User: The target is a TlpA disulfide reductase family protein from Mycobacteriales.

Target sequence: MPTLSGVMARCLGSSQPVDVGAAVAGAPTLLNLWASWCAPCREEMPVLDAYTDTPGAVRVIGVDVRDRPSSAAALVRDLNIGYPSFTDADAVAGALRAPQLLPLSYLVDTDGSVRRLPMQVLRDVDEVTETVAAALGERQRP

Starting nanobody, numbered sequentially along the chain: QVQLVESGGGLVQVGGSLRLSCVVSGSVDGVSLMGWYRQAPGKRREMVADIFSFGTTSYAGSVKGRFTISRDNAKKTSYLQMNNVKPEDTGVYYCRLLGDKDYWGQGTQVTVSS

The predicted pose of the binder on its target:
């Protein structure tokens, strides 16, 4: 079982690394692995941003990997993304044993358990909501 | 060396508003994330809101749309504006600062009454 405790990454806009396990504690968190050069990631990020505005949404934090922090910051600004990201965060992808594909999303539950979401671009807020609910062990119920 | 001091807690009526403040004193090497957590009796401490150095924010789903976190870097202060409070918002609210280390305040009580 992957663990994020002791895994260091910088928050976008900061030079100070933080413990990612500590940063995601206290609430279920969707970690979205992305890069500024990743075209499908750029399509998905506004959808994730809109998802964060829905009542009951889990916390969303991006994980910028294999990228330059300046390029990552520029994309977040250009897309007007309101949720936070880690940048220079390849150590997080390593700890998750992430495949070399982007985008990828992982759900970290409050007990520290980690689950990778299906490897597909999330196309709208309803799809994000349904996918997160399934990963938390909640299924669509009649 | 580093202290986080919360203020602004107290009694508030259902549907009312309250503003919590947290002042950081001492020397801290970089402030990447400031946050507010809360704990009700018999429950685990839960995240309420986080604000990152870039100004991006995250909220617990139960408070989204009702609570707003902000920070004033010049004053080394974070704020939690609590609007339209509900009985389930009752608890001890802790200020948190995550940087080179993980710092916590002593907590301030918020009690929501009908």
């Amino acid at each position: 079982m992957p663990t994020l405790s002791g895994v260091m990454a910088r928050c976008l806009g900061s030079s100070q690394p933080v413990d990612v396990g500590a940063a995601v504690a206290g609430a279920p968190t969707l970690l979205n692995l992305w890069a500024s050069w990743c075209a499908p990631c750029r399509e998905e990020m506004p959808v994730l941003d809109a998802y964060t505005d829905t009542p009951g949404a889990v916390r969303v934090i991006g994980v910028d990997v294999r990228d330059r922090p300046s390029s990552a910051a520029a994309l977040v600004r250009d897309l007007n993304i309101g949720y936070p990201s880690f940048t220079d965060a390849d150590a997080v992808a390593g700890a998750l044993r992430a495949p070399q594909l982007l985008p990828l999303s992982y759900l970290v539950d409050t007990d520290g358990s980690v689950r990778r979401l299906p490897m597909q671009v999330l196309r709208d807020v309803d799809e994000v909501t349904e996918t997160v609910a399934a990963a938390l062990g909640e299924r669509q119920r009649p | 060396q580093v202290q986080l001091v919360e203020s602004g807690g107290g009694l508030v009526q259902v549907g009312g508003s309250l503003r919590l403040s947290c002042v950081v004193s001492g020397s801290v090497d970089g402030v990447s994330l400031m946050g507010w957590y809360r704990q009700a009796p018999g429950k685990r401490r839960e995240m309420v809101a986080d604000i990152f150095s870039f100004g991006t924010t995250s909220y617990a789903g139960s408070v989204k749309g009702r609570f707003t976190i902000s920070r004033d870097n010049a004053k080394k202060t974070s704020y939690l504006q609590m609007n339209n409070v509900k009985p389930e918002d009752t608890g001890v609210y802790y200020c948190r600062l995550l940087g080179d280390k993980d710092y916590w305040g002593q907590g301030t009580q918020v009690t929501v009454s009908s």

Advisor: All structures and binding effects here are computed, and none of these binders has been made or tested.

User: The first round changes the binder's Phe52 to Met and Ser58 to Gly in CDR2, and Leu98 to Phe and Asp100 to Tyr in CDR3. On the target, Phe52 touches Cys11 and Pro84, Ser58 touches Arg59, Leu98 meets Val18, Ala22 and Ala23, and Asp100 grazes Gln16. Do these substitutions reduce predicted affinity?

Advisor: Yes, sharply. No reliable binding pose emerges, so there are no new contacts to examine, and the loss cannot be assigned to any one substitution.

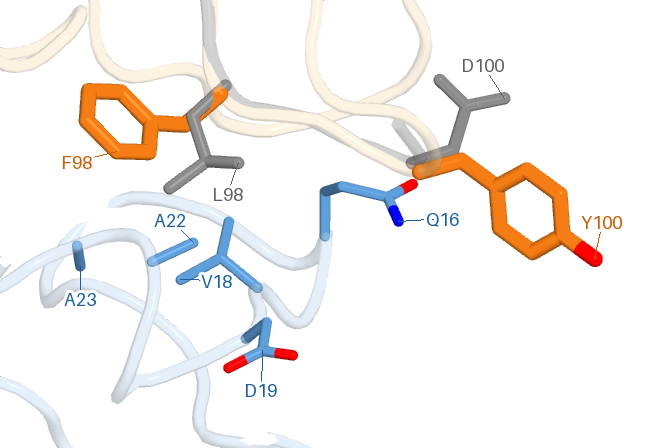
Leu98 to Phe and Asp100 to Tyr, overlaid on the parent's pose near target Gln16, Val18 and Ala22, with old side chains gray, new ones orange and target residues blue. The close-ups each come from a single predicted structure, whose polar contacts are dashed; the text follows the consensus of the predictions, so the two can differ.

User: Ser32, in CDR1, touches the target's Cys11 and hydrogen-bonds to Ser14 and the Gln16 backbone. If a Ser32 to Phe variant were built, would it be expected to beat the parent sequence?

Advisor: Probably not; it would fall short. The ring meets target Cys11 and Val18 but cannot make serine's hydrogen bonds. The pose shifts: binder Tyr37 and Met47 lose backbone hydrogen bonds to target Ala25 and Gly26, while Tyr37 gains one to Arg59. The new contacts apparently fail to cover those losses.

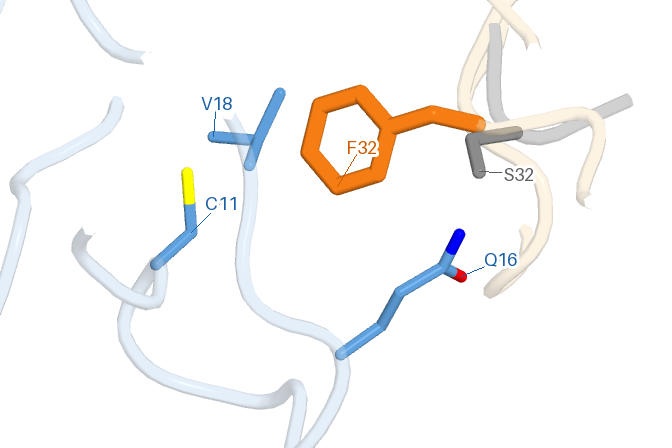
Ser32 to Phe near target Cys11, Gln16 and Val18, with the old binder overlaid on the new pose.

User: Next come Gly30 to Leu, Thr56 to Ile and Ser58 to Ala. Gly30 grazes target Gln16, Thr56 lies against Gly82, Tyr83 and Pro84, and Ser58 touches Arg59. Is this a worse binder than the parent sequence?

Advisor: Yes, it is predicted to bind far worse, with no dependable pose. Two hydroxyls and a flexible glycine go at once, so the cause is unclear.

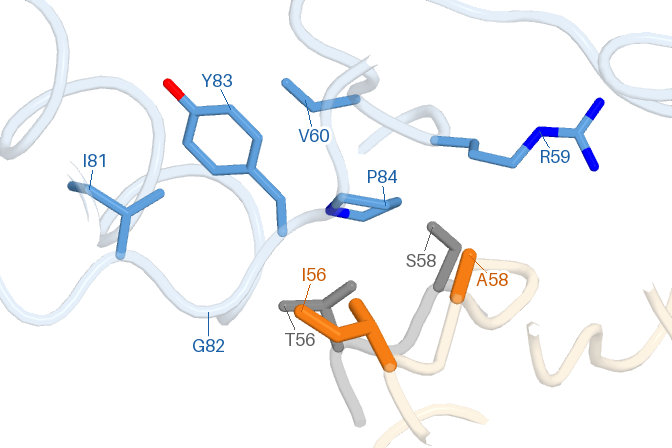
Thr56 to Ile and Ser58 to Ala near target Arg59, Gly82, Tyr83 and Pro84.

User: Take Asp29 to Ser, Ser32 to Phe and Ser58 to Phe. Asp29 brushes target Gln16, Ser32 has its hydrogen bonds to Ser14 and Gln16, and Ser58 touches Arg59. Is predicted binding up, down or flat?

Advisor: Up, and this becomes the parent sequence. Phe32 now nestles among target Cys11, Val18, Ala23 and Phe86, a nonpolar patch suited to an aromatic ring. Phe58 reaches Thr52, Arg59 and Val60, while Ser29 still only brushes Gln16. Since Phe32 alone scored as a setback, its companions evidently matter. Phe58 is the likelier helper given its wider contact, but it is not isolated.

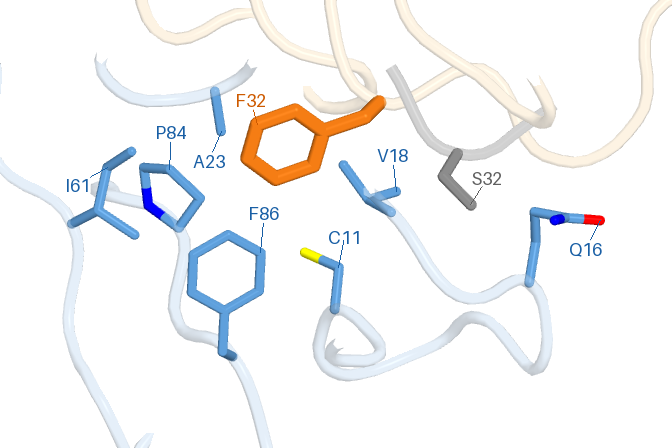
Ser32 to Phe among target Cys11, Val18, Ala23 and Phe86.

User: Ser29 has slight contact with target Gln16, Gly99 with Gln16, Pro17 and Val18, and Asp102 with Ala22. Ser29 to Arg, Gly99 to Pro and Asp102 to Ser would impair recognition of the target. True?

Advisor: True, the predicted impairment is large. Pro99 makes a backbone hydrogen bond to target Gln16, and the other two remain marginal, so the contacts do not explain the drop. Proline might constrain CDR3 unfavorably.

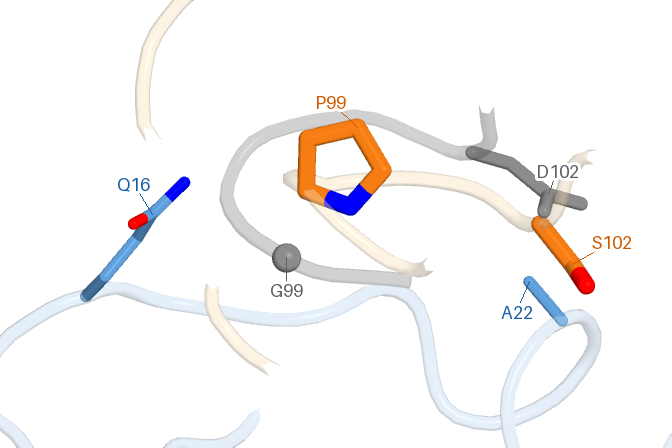
Gly99 to Pro and Asp102 to Ser near target Gln16 and Ala22.

User: Gly30 just skims the target's Gln16. Does the Gly30 to Pro variant hold onto the target as well as before?

Advisor: Yes, about as well in the prediction. Proline rests more fully against Gln16, but this edge contact seems to add little. The parent sequence keeps Gly30.

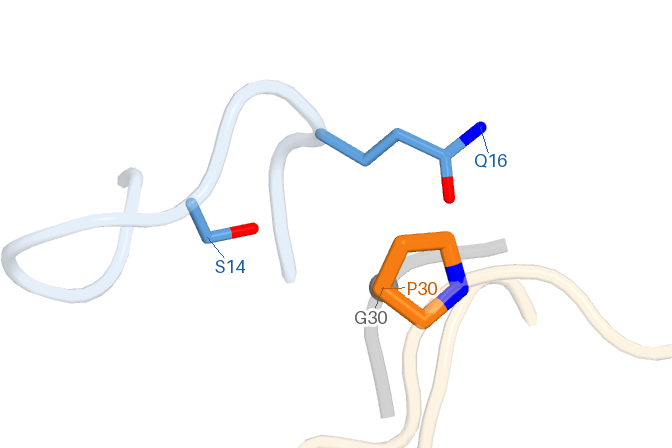
Gly30 to Pro beside target Ser14 and Gln16.

User: Now Phe32 to Ile, Asp50 to Met and Leu98 to Tyr. Phe32 sits in the target's nonpolar patch, Asp50 in CDR2 forms a salt bridge with target Arg59, and Leu98 covers Val18, Ala22 and Ala23. Does predicted affinity fall?

Advisor: Yes, steeply, and no convincing complex forms. Methionine cannot supply the salt bridge, though the smaller residue at 32 or the bulkier one at 98 could also contribute.

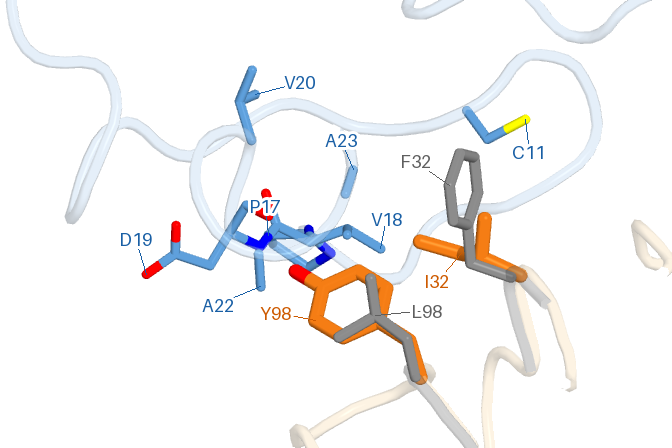
Leu98 to Tyr and Phe32 to Ile, overlaid on the parent's pose near target Cys11, Val18, Ala22 and Ala23.

User: Suppose the only substitution is Asp50 to Gly, at the residue paired with target Arg59. Would that be expected to outdo the parent sequence?

Advisor: Probably not; it would fall far short, with no trustworthy pose. This isolates position 50, and suggests that its negative charge opposite Arg59 anchors the interface.

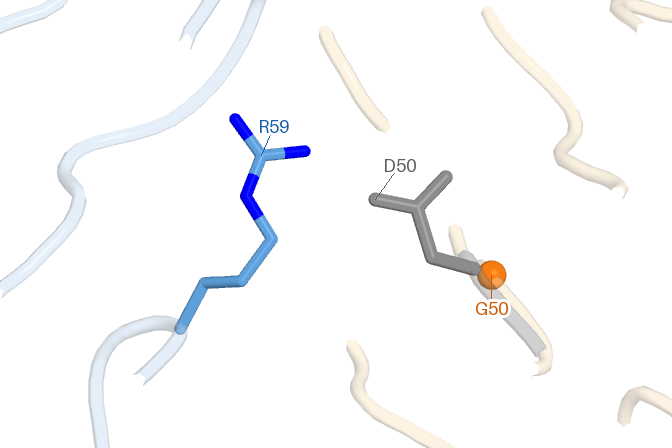
Asp50 to Gly, overlaid on the parent's pose beside target Arg59.

User: What about Gly30 to Leu, Asp50 to Phe and Phe58 to Asp? Gly30 skims target Gln16, Asp50 pairs with Arg59, and Phe58 lies against Thr52, Arg59 and Val60. Is the binder worse afterward?

Advisor: Yes, much worse by prediction, and it finds no settled placement. Moving the carboxylate from 50 to 58 apparently does not replace the original salt bridge, although the lost ring at 58 and Leu30 complicate that reading.

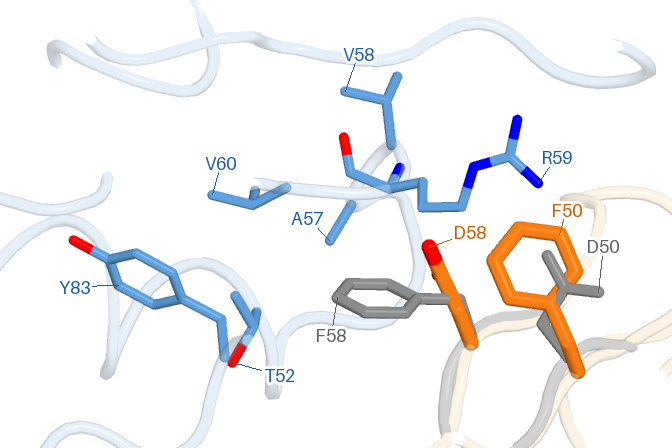
Phe58 to Asp and Asp50 to Phe, overlaid on the parent's pose near target Thr52, Arg59 and Val60.

User: Try Phe32 to Tyr, Phe58 to Tyr and Gly99 to Ser. The two rings contact the target around Val18 and Val60 respectively, and Gly99 brushes Gln16 through Val18. Predicted binding: up, down or flat?

Advisor: Far down, without a credible pose. Each substitution adds a hydroxyl. Burying one in the nonpolar patch around binder position 32 could be costly, but none is tried separately here.

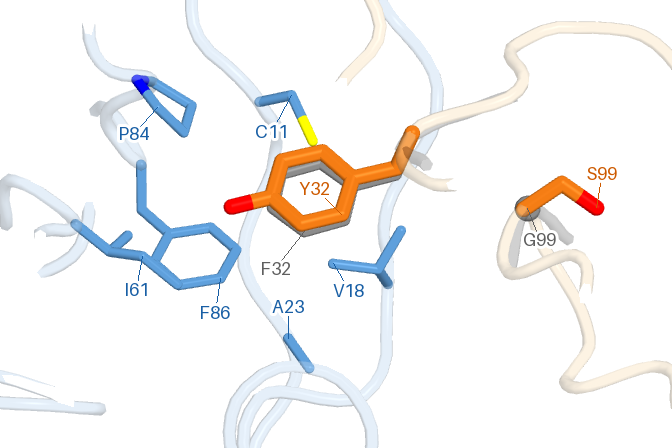
Phe32 to Tyr and Gly99 to Ser near target Cys11, Val18, Ile61 and Phe86.

User: Phe32 touches target Cys11, Val18, Ala23 and Phe86, Phe54 in CDR2 grazes Leu12, and Gly99 brushes Gln16 through Val18. Phe32 to Leu, Phe54 to Val and Gly99 to Val would impair recognition. True?

Advisor: True, and severely in the prediction, which yields no reliable arrangement. Leucine may cover the patch less well than a flat ring, or either valine may distort its loop.

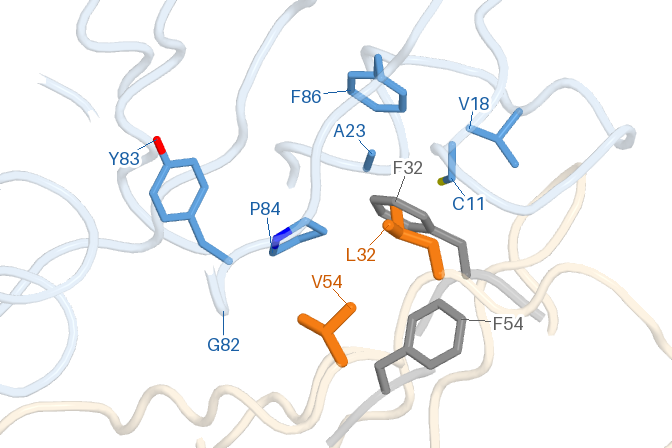
Phe32 to Leu and Phe54 to Val near target Cys11, Val18, Pro84 and Phe86.

User: Consider Ser29 to Asp, Asp50 to Gln, Phe54 to Ser and Leu98 to Val. Ser29 and Phe54 graze target Gln16 and Leu12, Asp50 pairs with Arg59, and Leu98 meets Val18, Ala22 and Ala23. Does this variant hold on as well?

Advisor: No, its predicted hold is much weaker, and its pose is uncertain. Glutamine can hydrogen-bond but has no charge, so losing the salt bridge may be explanation enough, whatever the other three do.

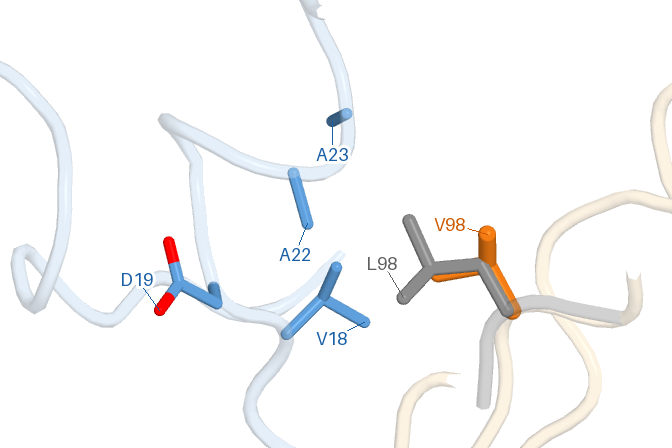
Leu98 to Val, overlaid on the parent's pose near target Val18, Asp19, Ala22 and Ala23.

User: This round has Phe32 to Tyr, Leu33 to Phe, Ser53 to His and Phe58 to Ser. Phe32 occupies the nonpolar patch and Phe58 meets target Thr52, Arg59 and Val60. Leu33 in CDR1 and Ser53 in CDR2 make no consistent contact. Do these reduce predicted affinity?

Advisor: Yes, greatly, with no well-defined complex. Both phenylalanines from the fourth round are altered, making them the natural suspects, though the four effects cannot be separated.

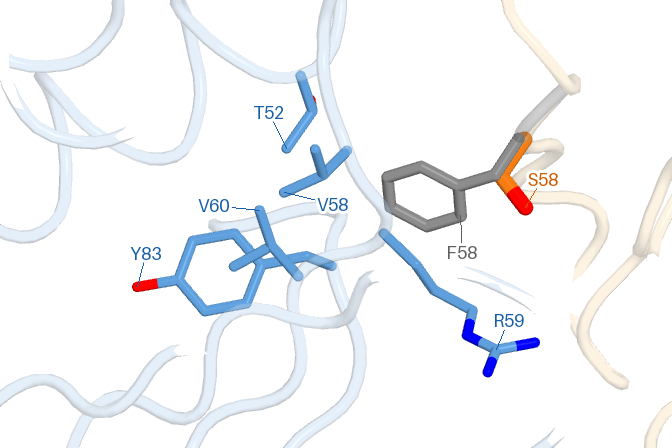
Phe58 to Ser, overlaid on the parent's pose near target Thr52, Arg59 and Val60.

User: Ser29 and Gly99 lightly touch the target around Gln16, and Phe32 lies between Cys11, Val18, Ala23 and Phe86. Would a variant with Ser29 to Gly, Phe32 to Leu and Gly99 to Arg be expected to beat the parent sequence?

Advisor: Probably not; it would trail by a wide margin, with no dependable pose. Leu32 again accompanies a large loss, but the long, charged Arg99 could equally be responsible.

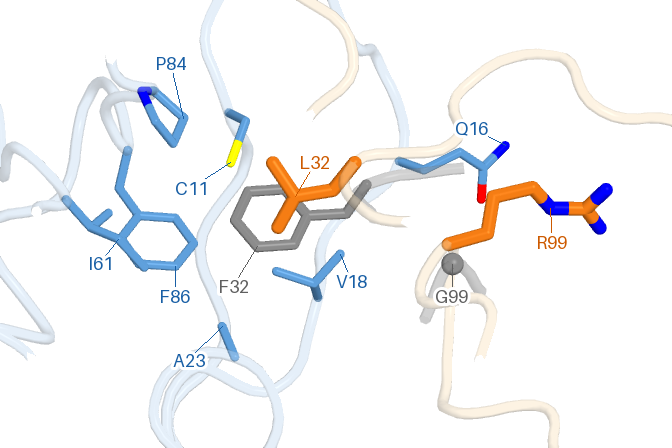
Phe32 to Leu and Gly99 to Arg near target Cys11, Gln16, Val18 and Phe86.

User: Thr56 now rests against target Gly82 and hydrogen-bonds to its backbone. Is the binder worse after Thr56 to Lys?

Advisor: No, it is predicted to bind better, and Lys56 joins the parent sequence. Lysine still touches target Gly82, but reaches further to hydrogen-bond with Thr52 and form a salt bridge with Asp53. That charge pairing probably outweighs the lost backbone bond. Elsewhere, binder Phe52 gains contact with target Ile61, and Leu98 loses Val18.

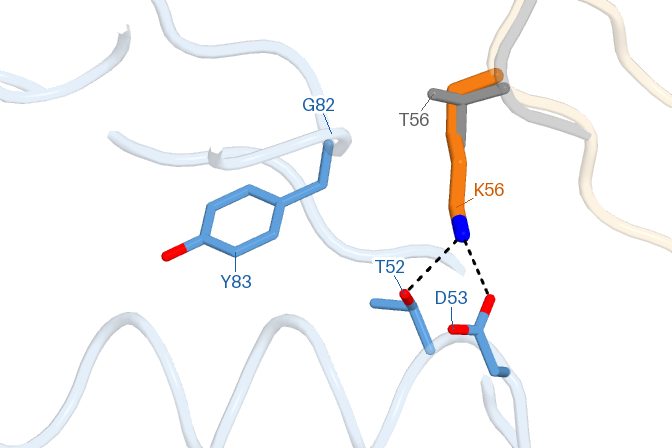
Thr56 to Lys near target Thr52, Asp53 and Gly82.

User: Next are Leu33 to Phe, Ser53 to His, Leu98 to Ile and Gly99 to Ser. Leu33 and Ser53 lack steady contacts, Leu98 touches target Ala22 and Ala23, and Gly99 grazes Pro17 and Val18. Is predicted binding up, down or flat?

Advisor: Up, and all four are carried forward. Phe33 meets target Ala23, His53 brushes Ser14, and Ile98 keeps both alanines. Ser99 and the binder's Asp100 form backbone-to-backbone hydrogen bonds with target Asp19 and Pro17, while binder Met47 loses its bond to Gly26. Closer CDR3 pairing may drive the gain, but no substitution is isolated. Phe33, His53 and Ser99 all appeared in earlier losing variants, which casts more suspicion on their companions there, including Tyr32.

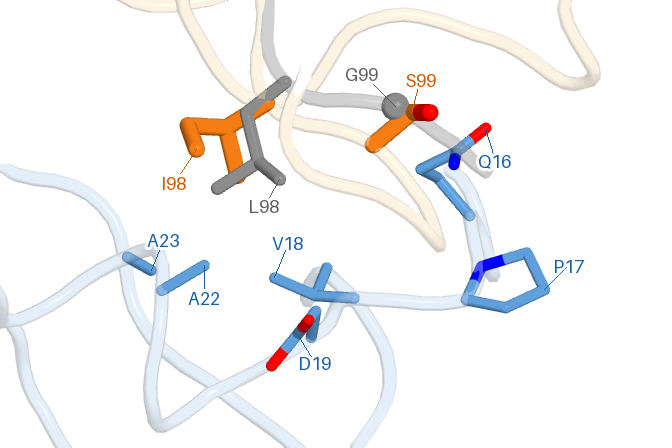
Leu98 to Ile and Gly99 to Ser near target Pro17, Asp19, Ala22 and Ala23.

User: Phe33 touches target Ala23, Asp50 pairs with Arg59, and Ser99 bonds to the Asp19 backbone. Arg96, in CDR3, hydrogen-bonds to the Ala22 and Ala25 backbones but sits near the like-charged Arg59. Phe33 to Leu, Asp50 to Leu, Arg96 to Leu and Ser99 to Asp would impair recognition. True?

Advisor: True, predicted recognition suffers badly and no reliable pose remains. Any relief from the repulsion between arginines is apparently outweighed. The salt bridge and Arg96's hydrogen bonds are removed, and Asp99 puts a negative charge near target Asp19.

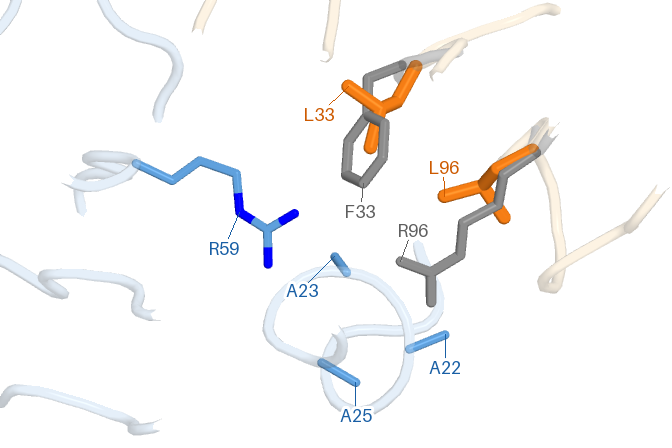
Arg96 to Leu and Phe33 to Leu, overlaid on the parent's pose near target Ala22, Ala23, Ala25 and Arg59.

User: Which design is best overall?

Advisor: The one from round sixteen, which has a confidently modelled interface and is predicted to bind far better than the start. It carries Asp29 to Ser, Ser32 to Phe, Leu33 to Phe, Ser53 to His, Thr56 to Lys, Ser58 to Phe, Leu98 to Ile and Gly99 to Ser.

Final sequence: QVQLVESGGGLVQVGGSLRLSCVVSGSVSGVFFMGWYRQAPGKRREMVADIFHFGKTFYAGSVKGRFTISRDNAKKTSYLQMNNVKPEDTGVYYCRLISDKDYWGQGTQVTVSS

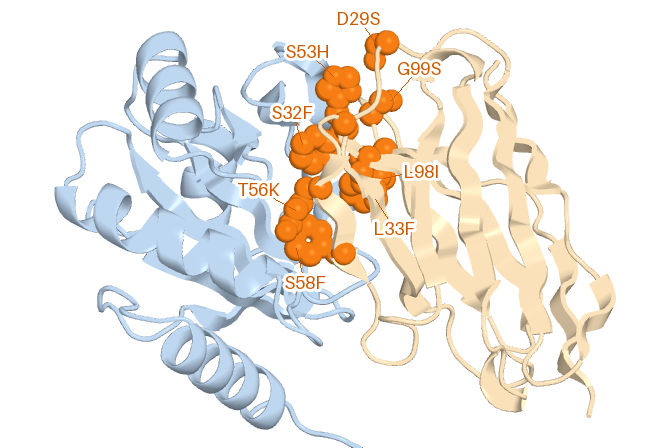
The final complex, with the target pale blue, the binder pale orange and side chains that differ from the start as orange spheres.

User: What does this target want from a binder?

Advisor: The predictions favor two charge pairs: binder Asp50 with target Arg59, and binder Lys56 with target Asp53. Each is supported by a single substitution.

They also favor phenylalanine at binder position 32, against target Cys11, Val18, Ala23, Ile61, Pro84 and Phe86, together with phenylalanine at 58, against Thr52 and Val58 through Val60. The ring at 32 is unfavorable when introduced alone. Between them, binder Phe52 covers target Arg59, Ile61 and Pro84.

With less certainty, they favor nonpolar Phe33 and Ile98 at the target's Ala22 and Ala23, Arg96 bonding to the nearby backbone, and a CDR3 whose residues 99 and 100 pair with the backbone of target Asp19 and Pro17.

Above all, they argue against removing the charge at 50. Replacing either phenylalanine at 32 or 58, even with tyrosine, and putting proline, valine, arginine or aspartate at 99 also look risky, though these appear only alongside other substitutions.